Mutations in a minibinder against a STAS domain-containing protein

The target was a STAS domain-containing protein from Mycobacteriaceae.

Target sequence: MSAFEPPLPAGTQRVFRPDPTSFELREEHHRATLSACELPPTTVLVTIHGEIDATNSMALARYIEKRIGDARKLIVDLQTVEFFAASGFAALSNINVVCARRGVRWRLLAGPHVRRLLTICDPDRELPVAKASAKYSRTRPSDRKLLVGGYH

Starting binder sequence: MKDTEEKLEKAMEQFMKFKKRVKEKGEMTDDDEEELIEILEAMSKFSIQLERALRKAEEEENE

This is the structural model for those sequences.
């Protein structure tokens, strides 16, 4: 059995939080912290930190769907996620269906770990990953043959 | 490191100010969304850097 159990740091991992006053929306699910805040008029920001795998991917999907409520826009921030399994992609695919069904426009901020998985799992780019990958687009536009697809 | 903490605090302050401004304005334009994304990217970058530095310091202390 692989022991990916980290050494126990000084009791708790430091978790990125967008606003401490929104603690009432925070949920802990097996090595993951989920939190949300409302950005008027109808935007919800959901932030995830930690690890997403089969033990908590259903909770992730349910949490996001619950936080959407009547919102018209959703931003899901996965940039601080340190591990993201294929079950996490399935959860995001479910949210994509929910958003399409309800007319909710959403964007996904993927950190390096999530982005690598999505390159494999979402080759058709069905998930709406935000331009957070623009930093990886620092390739010079004048190298046309290097940039298949015409990026500048 | 202390420089990273200051940068994270600044990004957090930018987020709180952004939230207040959007609430008072009552709308969020495309330019506002781009600003939000930049703030979130900064917060994530510095939070990760700080977390790694703290873990490294703790590992060296436990050696």
């Amino acid at each position: 059995m692989s022991a990916f159990e980290p050494p126990l740091p000084a009791g708790t991992q430091r978790v990125f939080r967008p606003d401490p006053t929104s603690f009432e929306l925070r949920e802990e699910h097996h090595r993951a912290t989920l939190s949300a805040c409302e950005l008027p008029p109808t935007t919800v920001l959901v932030t995830i930190h930690g690890e997403i795998d089969a033990t908590n991917s259903m909770a992730l999907a349910r949490y996001i769907e619950k936080r959407i409520g009547d919102a018209r826009k959703l931003i899901v921030d996965l940039q601080t996620v340190e591990f993201f399994a294929a079950s996490g992609f399935a959860a995001l695919s479910n949210i994509n269906v929910v958003c399409a069904r309800r007319g909710v426009r959403w964007r996904l901020l993927a950190g390096p770990h999530v982005r690598r998985l999505l390159t494999i799992c979402d080759p058709d780019r069905e998930l709406p990953v935000a331009k957070a990958s623009a930093k990886y687009s620092r390739t010079r536009p004048s190298d046309r043959k290097l940039l298949v697809g015409g990026y500048h | 490191m202390k420089d990273t903490e200051e940068k994270l605090e600044k990004a957090m302050e930018q987020f709180m100010k952004f939230k207040k401004r959007v609430k008072e304005k009552g709308e969020m334009t495309d330019d506002d969304e781009e600003e939000l994304i930049e703030i979130l990217e900064a917060m994530s970058k510095f939070s990760i850097q700080l977390e790694r530095a703290l873990r490294k310091a703790e590992e060296e202390e436990n050696e």

Every binding outcome here was computed from predicted structures, and nothing was measured.

Trial 1. V22L/M28S/S44N was worth a look, because it was predicted to impair binding severely relative to the starting design, the first baseline. Binder M28, in the loop between the helices, had rested on target T43, while binder S44 in helix 2 hydrogen-bonded to target Q79 and binder V22 in helix 1 grazed target P40. The variant could not be placed reliably. Lost loop packing or crowding at binder position 44 may have contributed, but the mutations were not separated.

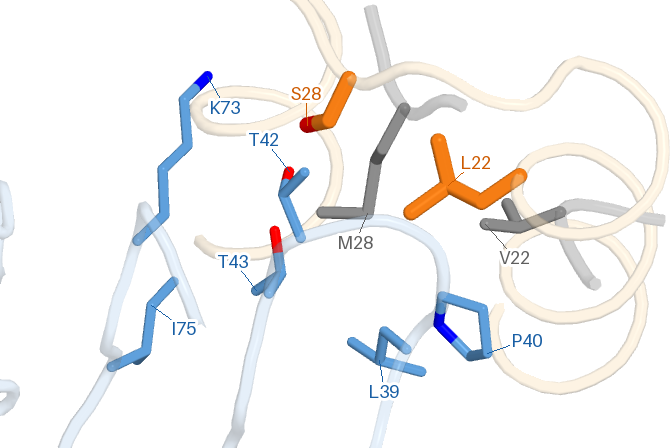
Binder M28S and V22L near target P40, T43 and K73, with old side chains gray, new ones orange and target residues blue. In every panel, a dashed line is a polar contact in that particular model; a bond that most other predictions lack is treated as absent in the text.

Trial 2. After F15Y/M43I, the binder was predicted to bind far more loosely. In helix 1, binder F15 had lain against target L45; the tyrosine instead met target L39 and hydrogen-bonded to target D19. In helix 2, binder position 43 exchanged target P18 for F16. New polar contacts with target R105 and S133 did not compensate, perhaps because the original nonpolar packing was worth more.

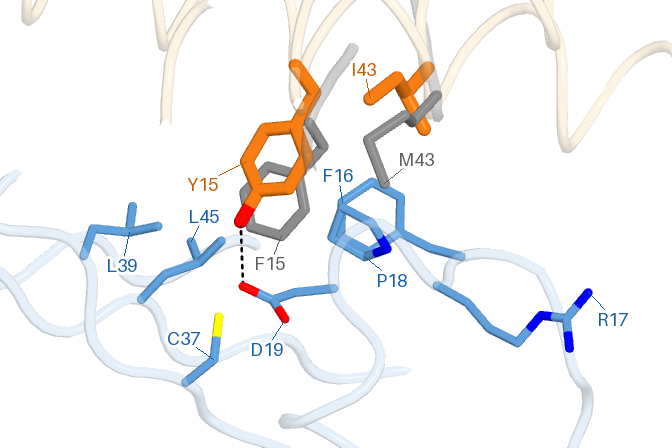
Binder F15Y/M43I among target F16, P18, D19, L39 and L45.

Trial 3. The E41P/S47N/E51K variant, modelled in complex with the target, seemed a much weaker binder. Along helix 2, binder E41 had skimmed target Q79, K131 and A132, binder S47 had touched target F16, and binder E51 had faced the like charge of target E82. No dependable arrangement emerged. Lysine should have suited that acidic neighbour, so a helix-disrupting proline was the likeliest cause, though an unproven one.

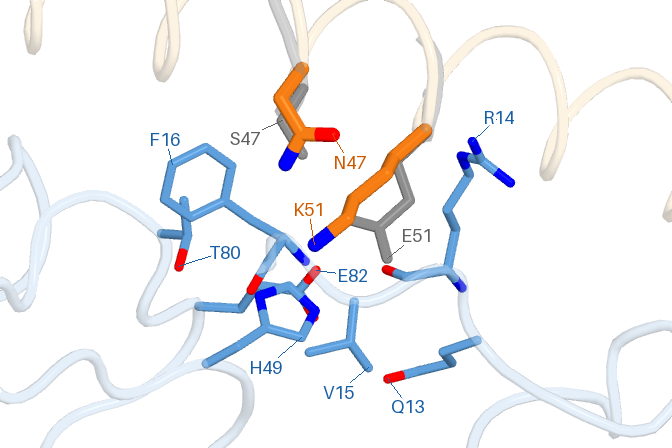
Binder E51K and S47N, laid onto the earlier design's pose, near target F16, T80 and E82.

Trial 4. F15W/L40F was assessed, and the predicted verdict was a large loss. Binder W15 kept target L45 and added target T21, C37 and L39. In helix 2, binder F40 retained target L45 and the backbone hydrogen bond to target Q79, but traded target L109 for T21. The larger rings touched more of the target yet may have fitted it less well; the contacts alone did not explain the drop.

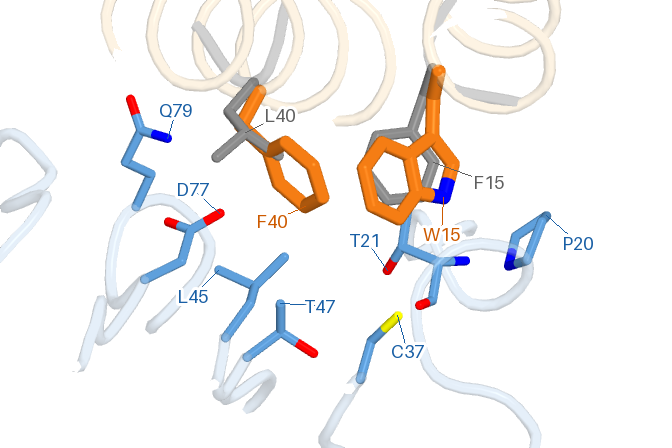
Binder F15W/L40F beside target T21, C37, L45 and Q79.

Trial 5. The F15Y/R55S variant was expected to bind less tightly than the baseline. Binder Y15 again hydrogen-bonded to target D19, this time keeping target L45. Further along helix 2, binder R55 had formed a salt bridge with target E82, whereas serine made no lasting contact. Losing that charge pair was a plausible cost, as was bringing a hydroxyl into a largely nonpolar site.

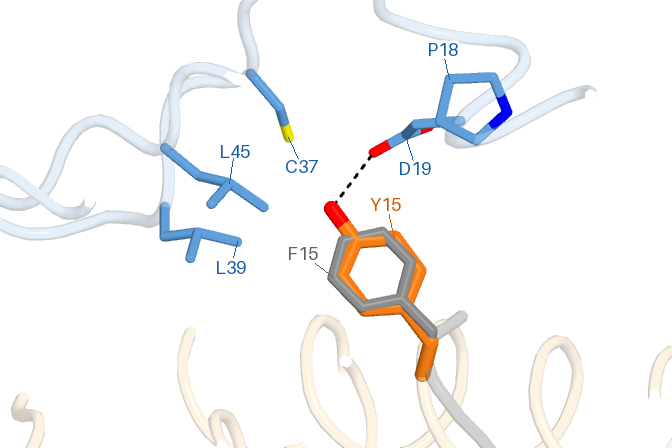
Binder F15Y with target D19, L39 and L45.

Trial 6. The change was F15L/E33F, and the modelled hold on the target became far looser. Binder L15 lost touch with target L45. In helix 2, binder E33 gave up salt bridges to target K73 and R107, and its replacement ring lay against those residues and target L74, I75 and R105. The binder shifted, shedding contacts with target P18, L39 and P40. This basic patch probably preferred an acid, although the smaller residue at binder position 15 could also have mattered.

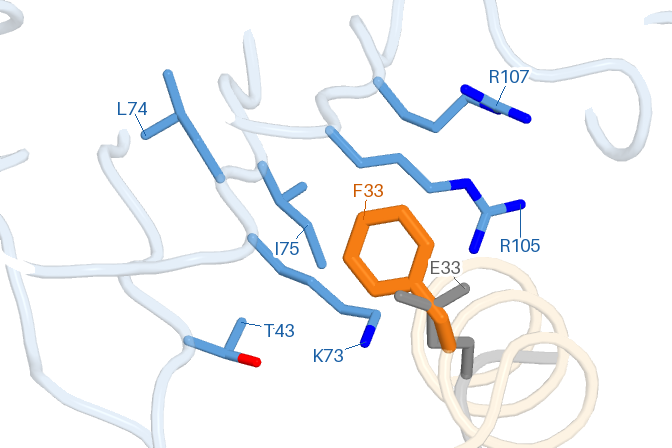
Binder E33F near target K73, I75, R105 and R107.

Trial 7. M12Q/V22I merited a look, because it improved predicted binding. In helix 1, binder M12 had only brushed target P18, whereas glutamine settled against target P20. Binder I22 stayed as marginal to target P40 as the valine had been, and binder M43 lost target P18. The contacts pointed to the glutamine, a reasonable residue for a partly exposed edge, but did not isolate it. Both mutations entered the baseline.

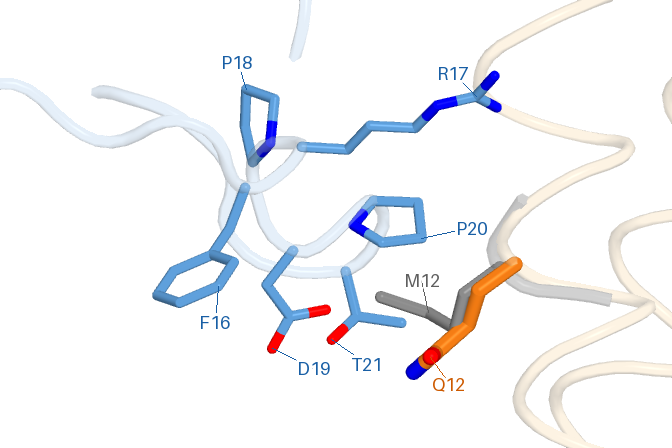
Binder M12Q beside target P18, D19 and P20.

Trial 8. After I37A/E41D, the computed binding was far looser. In helix 2, binder I37 had covered target L109 and binder E41 had leaned on target A132. With both shortened, the binder found no convincing placement. Alanine probably left the hydrophobic target leucine poorly covered, and aspartate may have fallen short of the neighbouring target loop.

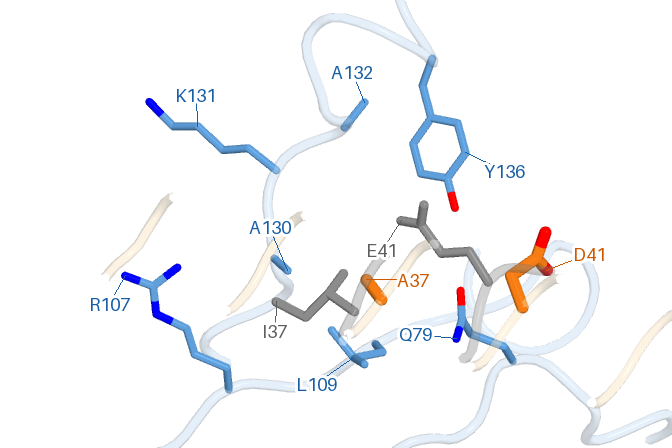
Binder I37A/E41D near target L109, K131 and A132.

Trial 9. Modelled with the target, the L40F/M43N variant appeared a much weaker binder. Binder F40 preserved the leucine's contacts and added target F23 and D77. Binder M43 had been lying against target T21, while asparagine scarcely reached target P20. Pressing a ring against the target aspartate may have been unfavorable, as may losing the methionine's nonpolar surface. Phenylalanine at binder position 40 had now accompanied two large predicted losses, neither on its own.

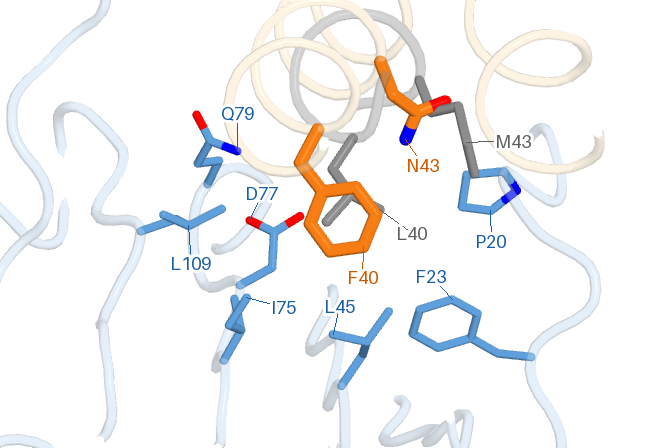
Binder L40F/M43N among target P20, F23, L45, D77 and L109.

Trial 10. Q12S/E41D was evaluated, and the computed verdict was a loss. Binder S12 no longer reached target P20. Binder D41 gave up the glutamate's contact with target A132 and only skimmed target Q79, S133 and Y136, while binder L36 lost target L39. Both mutations shortened a side chain without changing its charge, which suggested that reach mattered at one or both sites.

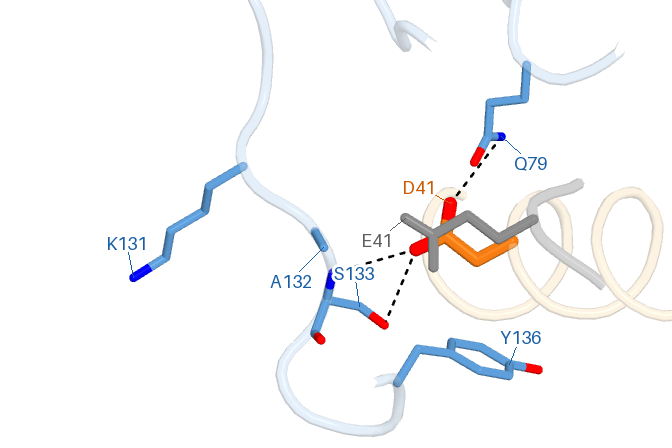
Binder E41D beside target Q79, A132, S133 and Y136.

Trial 11. The L36V/S44L variant was predicted to bind far less tightly than the baseline. In helix 2, binder L36 had spanned target L39 and I75, and binder S44 had sat close against target Q79, hydrogen-bonding to it. The model gave no trustworthy complex. Valine may have been too short for the hydrophobic site, and leucine too bulky for the space the serine occupied.

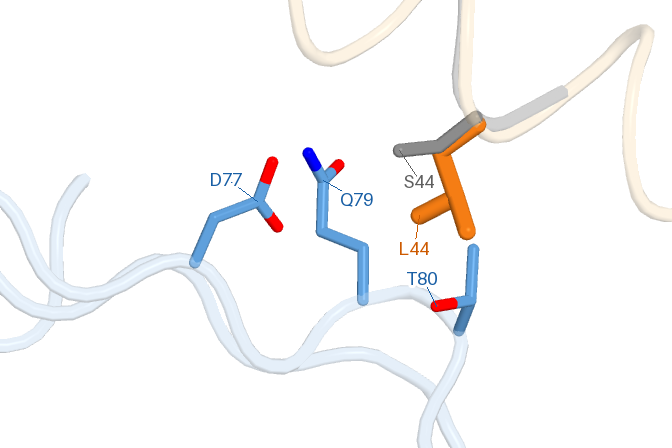
Binder S44L, laid onto the earlier design's pose, near target D77, Q79 and T80.

Trial 12. The mutations were E33K/L36I/E51Q, and the predicted effect was a far looser hold. Binder E33 had paired with target R105 and R107, binder L36 had contacted target L39 and I75, and binder E51 had remained near target E82. The variant's position was too uncertain to read new contacts. Repulsion between the new lysine and the target arginines was the simplest inference, although isoleucine's different branching could also have disturbed the packing.

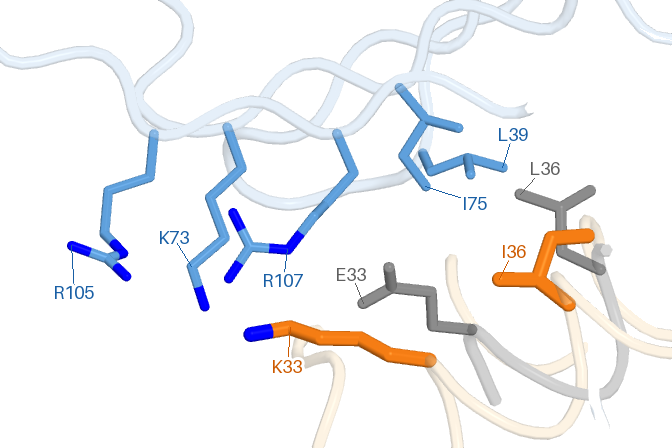
Binder E33K and L36I with target L39, K73, I75, R105 and R107.

Trial 13. E5R/E51R deserved a look, because it strengthened binding in the model. Binder E51 had placed a negative charge beside target E82; arginine lay against that residue and formed a salt bridge with it. Binder M43 also gained target P20. Binder position 5, in helix 1, made no persistent contact before or after, so turning repulsion into attraction was the likelier explanation, though it was not tested alone. Both mutations were carried forward.

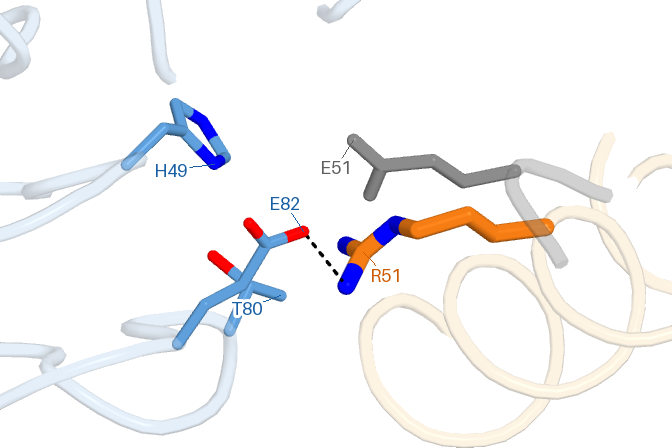
Binder E51R near target H49, T80 and E82.

Trial 14. After G26V/E41R, the binder was expected to bind about as before. Binder loop position 26 remained at the fringe of target P41. Binder E41 had hydrogen-bonded to the backbone of target S133; arginine bonded to that of target K131 while still touching target S133. Binder M28 gained a backbone hydrogen bond to target K73, and helix 1 lost contacts with target P20. A long polar side chain of either charge seemed acceptable at binder position 41. Neither mutation was kept.

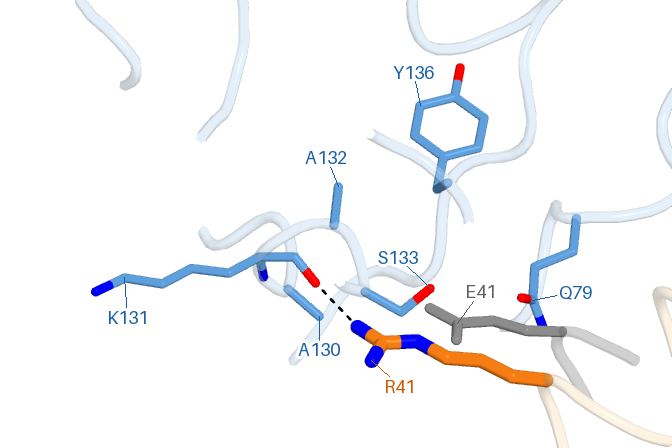
Binder E41R beside target K131, A132 and S133.

Trial 15. The F18W/K45R variant, modelled on the target, seemed no different as a binder. In helix 1, binder W18 reached target L39, where phenylalanine had made no stable contact. In helix 2, binder R45 lost the lysine's faint touch on target Y136. Binder F15 gained target L39, but binder L36 lost it, and binder K19 lost target C37 and a salt bridge to target E24. These shifts may have cancelled, and the baseline stood.

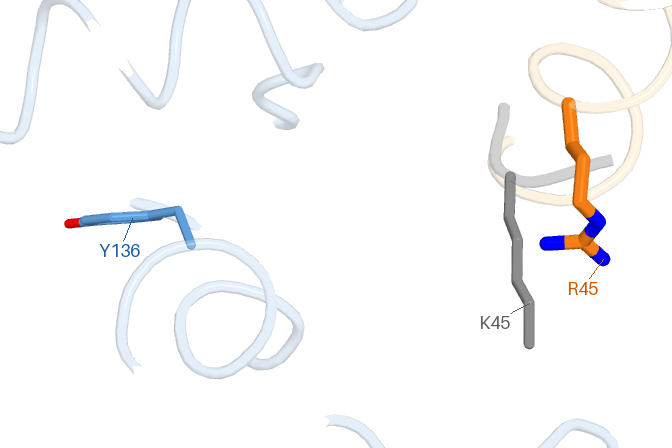
Binder K45R with target Y136.

Trial 16. E33D/L40N was assessed, and the modelled verdict was a large loss. Binder D33 kept the salt bridge to target K73 and hydrogen-bonded to target T43, but no longer paired with target R107. Binder N40 stayed on target L45, exchanging target L109 and Q79 for hydrogen bonds to target T47 and D77. The binder moved, and its F15 left target L45. The new hydrogen bonds apparently could not replace the glutamate's reach, the leucine's hydrophobic fit, or both.

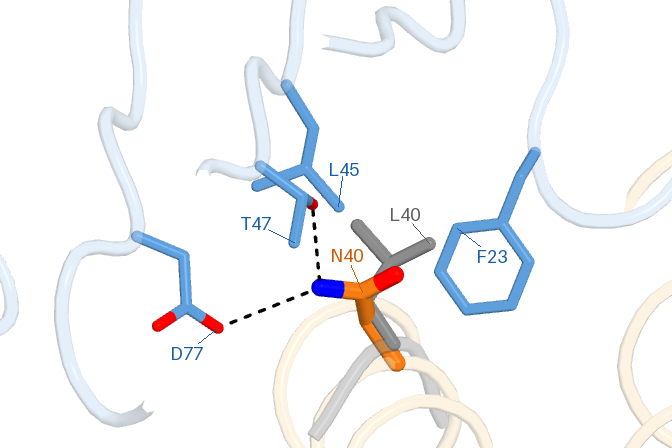
Binder L40N, with the old binder laid onto the new pose, near target F23, L45, T47 and D77.

Trial 17. The Q14A/F46Y/E63N variant was expected to bind about as well as the baseline. The binder positions lay in helix 1, in helix 2 and at the C-terminus, respectively, and none engaged the target consistently with either side chain. That probably explained the indifference, and the mutations were not retained.

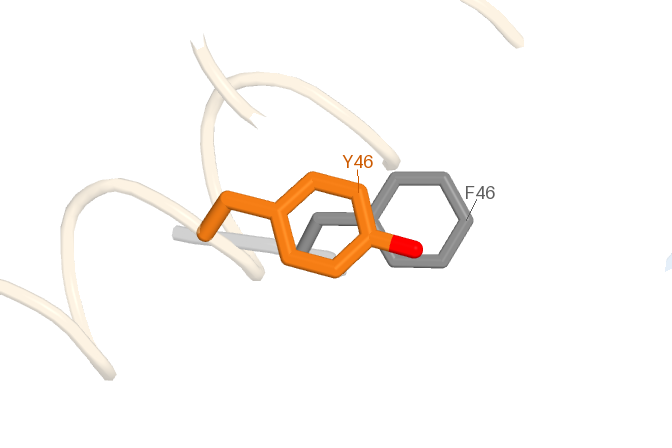
Binder F46Y, with no target residue close enough to be drawn.

Trial 18. The change was E41Q/K45F/S47A, and the predicted hold became tighter. Binder Q41 hydrogen-bonded to the backbone of target K131 instead of S133, and lay against target S133 and Y136. Binder F45 packed against target Y136, which lysine had hardly reached. Binder A47 met target P18, where the baseline serine had no regular partner. Helix 1 exchanged contacts with target P20 and T21 for S22 and F23. Aromatic packing and alanine's preference for helices could both have helped; all three mutations joined the baseline with their shares unresolved.

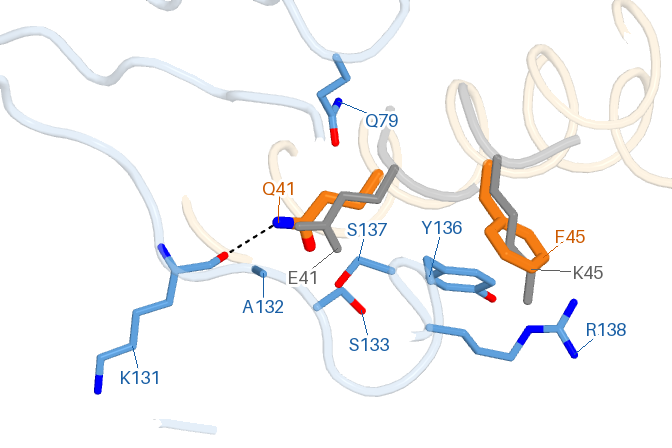
Binder E41Q and K45F near target K131, S133 and Y136.

Trial 19. S44G/I48V was worth a look, because it left predicted binding about where it was. Binder G44 lost the serine's hydrogen bond to target Q79 and most of that contact. In helix 2, binder V48 rested on target T80 as isoleucine had, and binder I37 gained target R107. The serine's hydrogen bond thus seemed dispensable, suggesting that any harm from asparagine or leucine there had come from bulk. The baseline was unchanged.

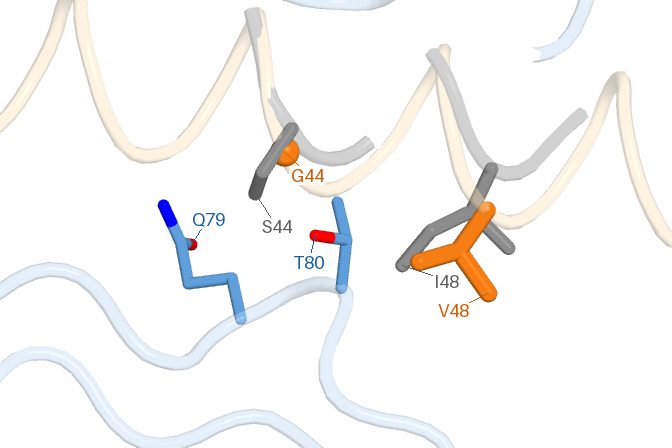
Binder S44G/I48V beside target Q79 and T80.

The best design overall came from trial 18. It carried E5R/M12Q/V22I/E41Q/K45F/S47A/E51R, had a confidently modelled interface, and was predicted to bind far better than the starting design.

Final binder sequence: MKDTREKLEKAQEQFMKFKKRIKEKGEMTDDDEEELIEILQAMSFFAIQLRRALRKAEEEENE

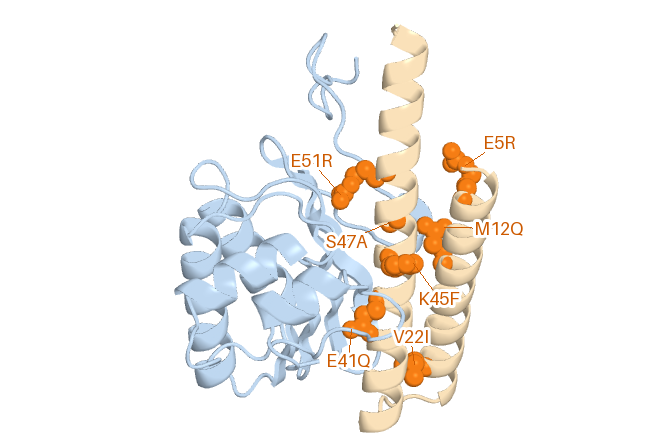
The whole final complex, with the target pale blue, the binder pale orange and side chains that differ from the start as orange spheres.

The predictions favored a hydrophobic centre of closely matched size: binder F15 on target F23, C37 and L45, binder L36 on target L39 and I75, binder I37 on target L109, and binder L40 on target L45 and L109. Every variant that altered one of these fared worse, though always with another mutation present. Binder K19 and M28 extended this packing over target L39.

Around that centre, the predictions favored complementary charge. Binder E33, supported by D30 and E34, faced the basic patch of target K73, R105 and R107, while binder R51 and R55 paired with target E82. They also favored a long polar side chain at binder position 41 to reach the target backbone at K131 or S133, and a small residue at binder position 44 beside target Q79. Binder Q12 and A47 near target P18, and the aromatic binder F45 on target Y136, each arrived as part of a predicted gain.

The modelled losses argued against enlarging, shrinking or adding polarity to the binder's central hydrophobic residues, replacing its E33 or R55, putting bulk at its position 44, and placing proline or aspartate at its position 41. Extra contacts alone were a poor guide, since several variants gained them and were still predicted to bind more weakly.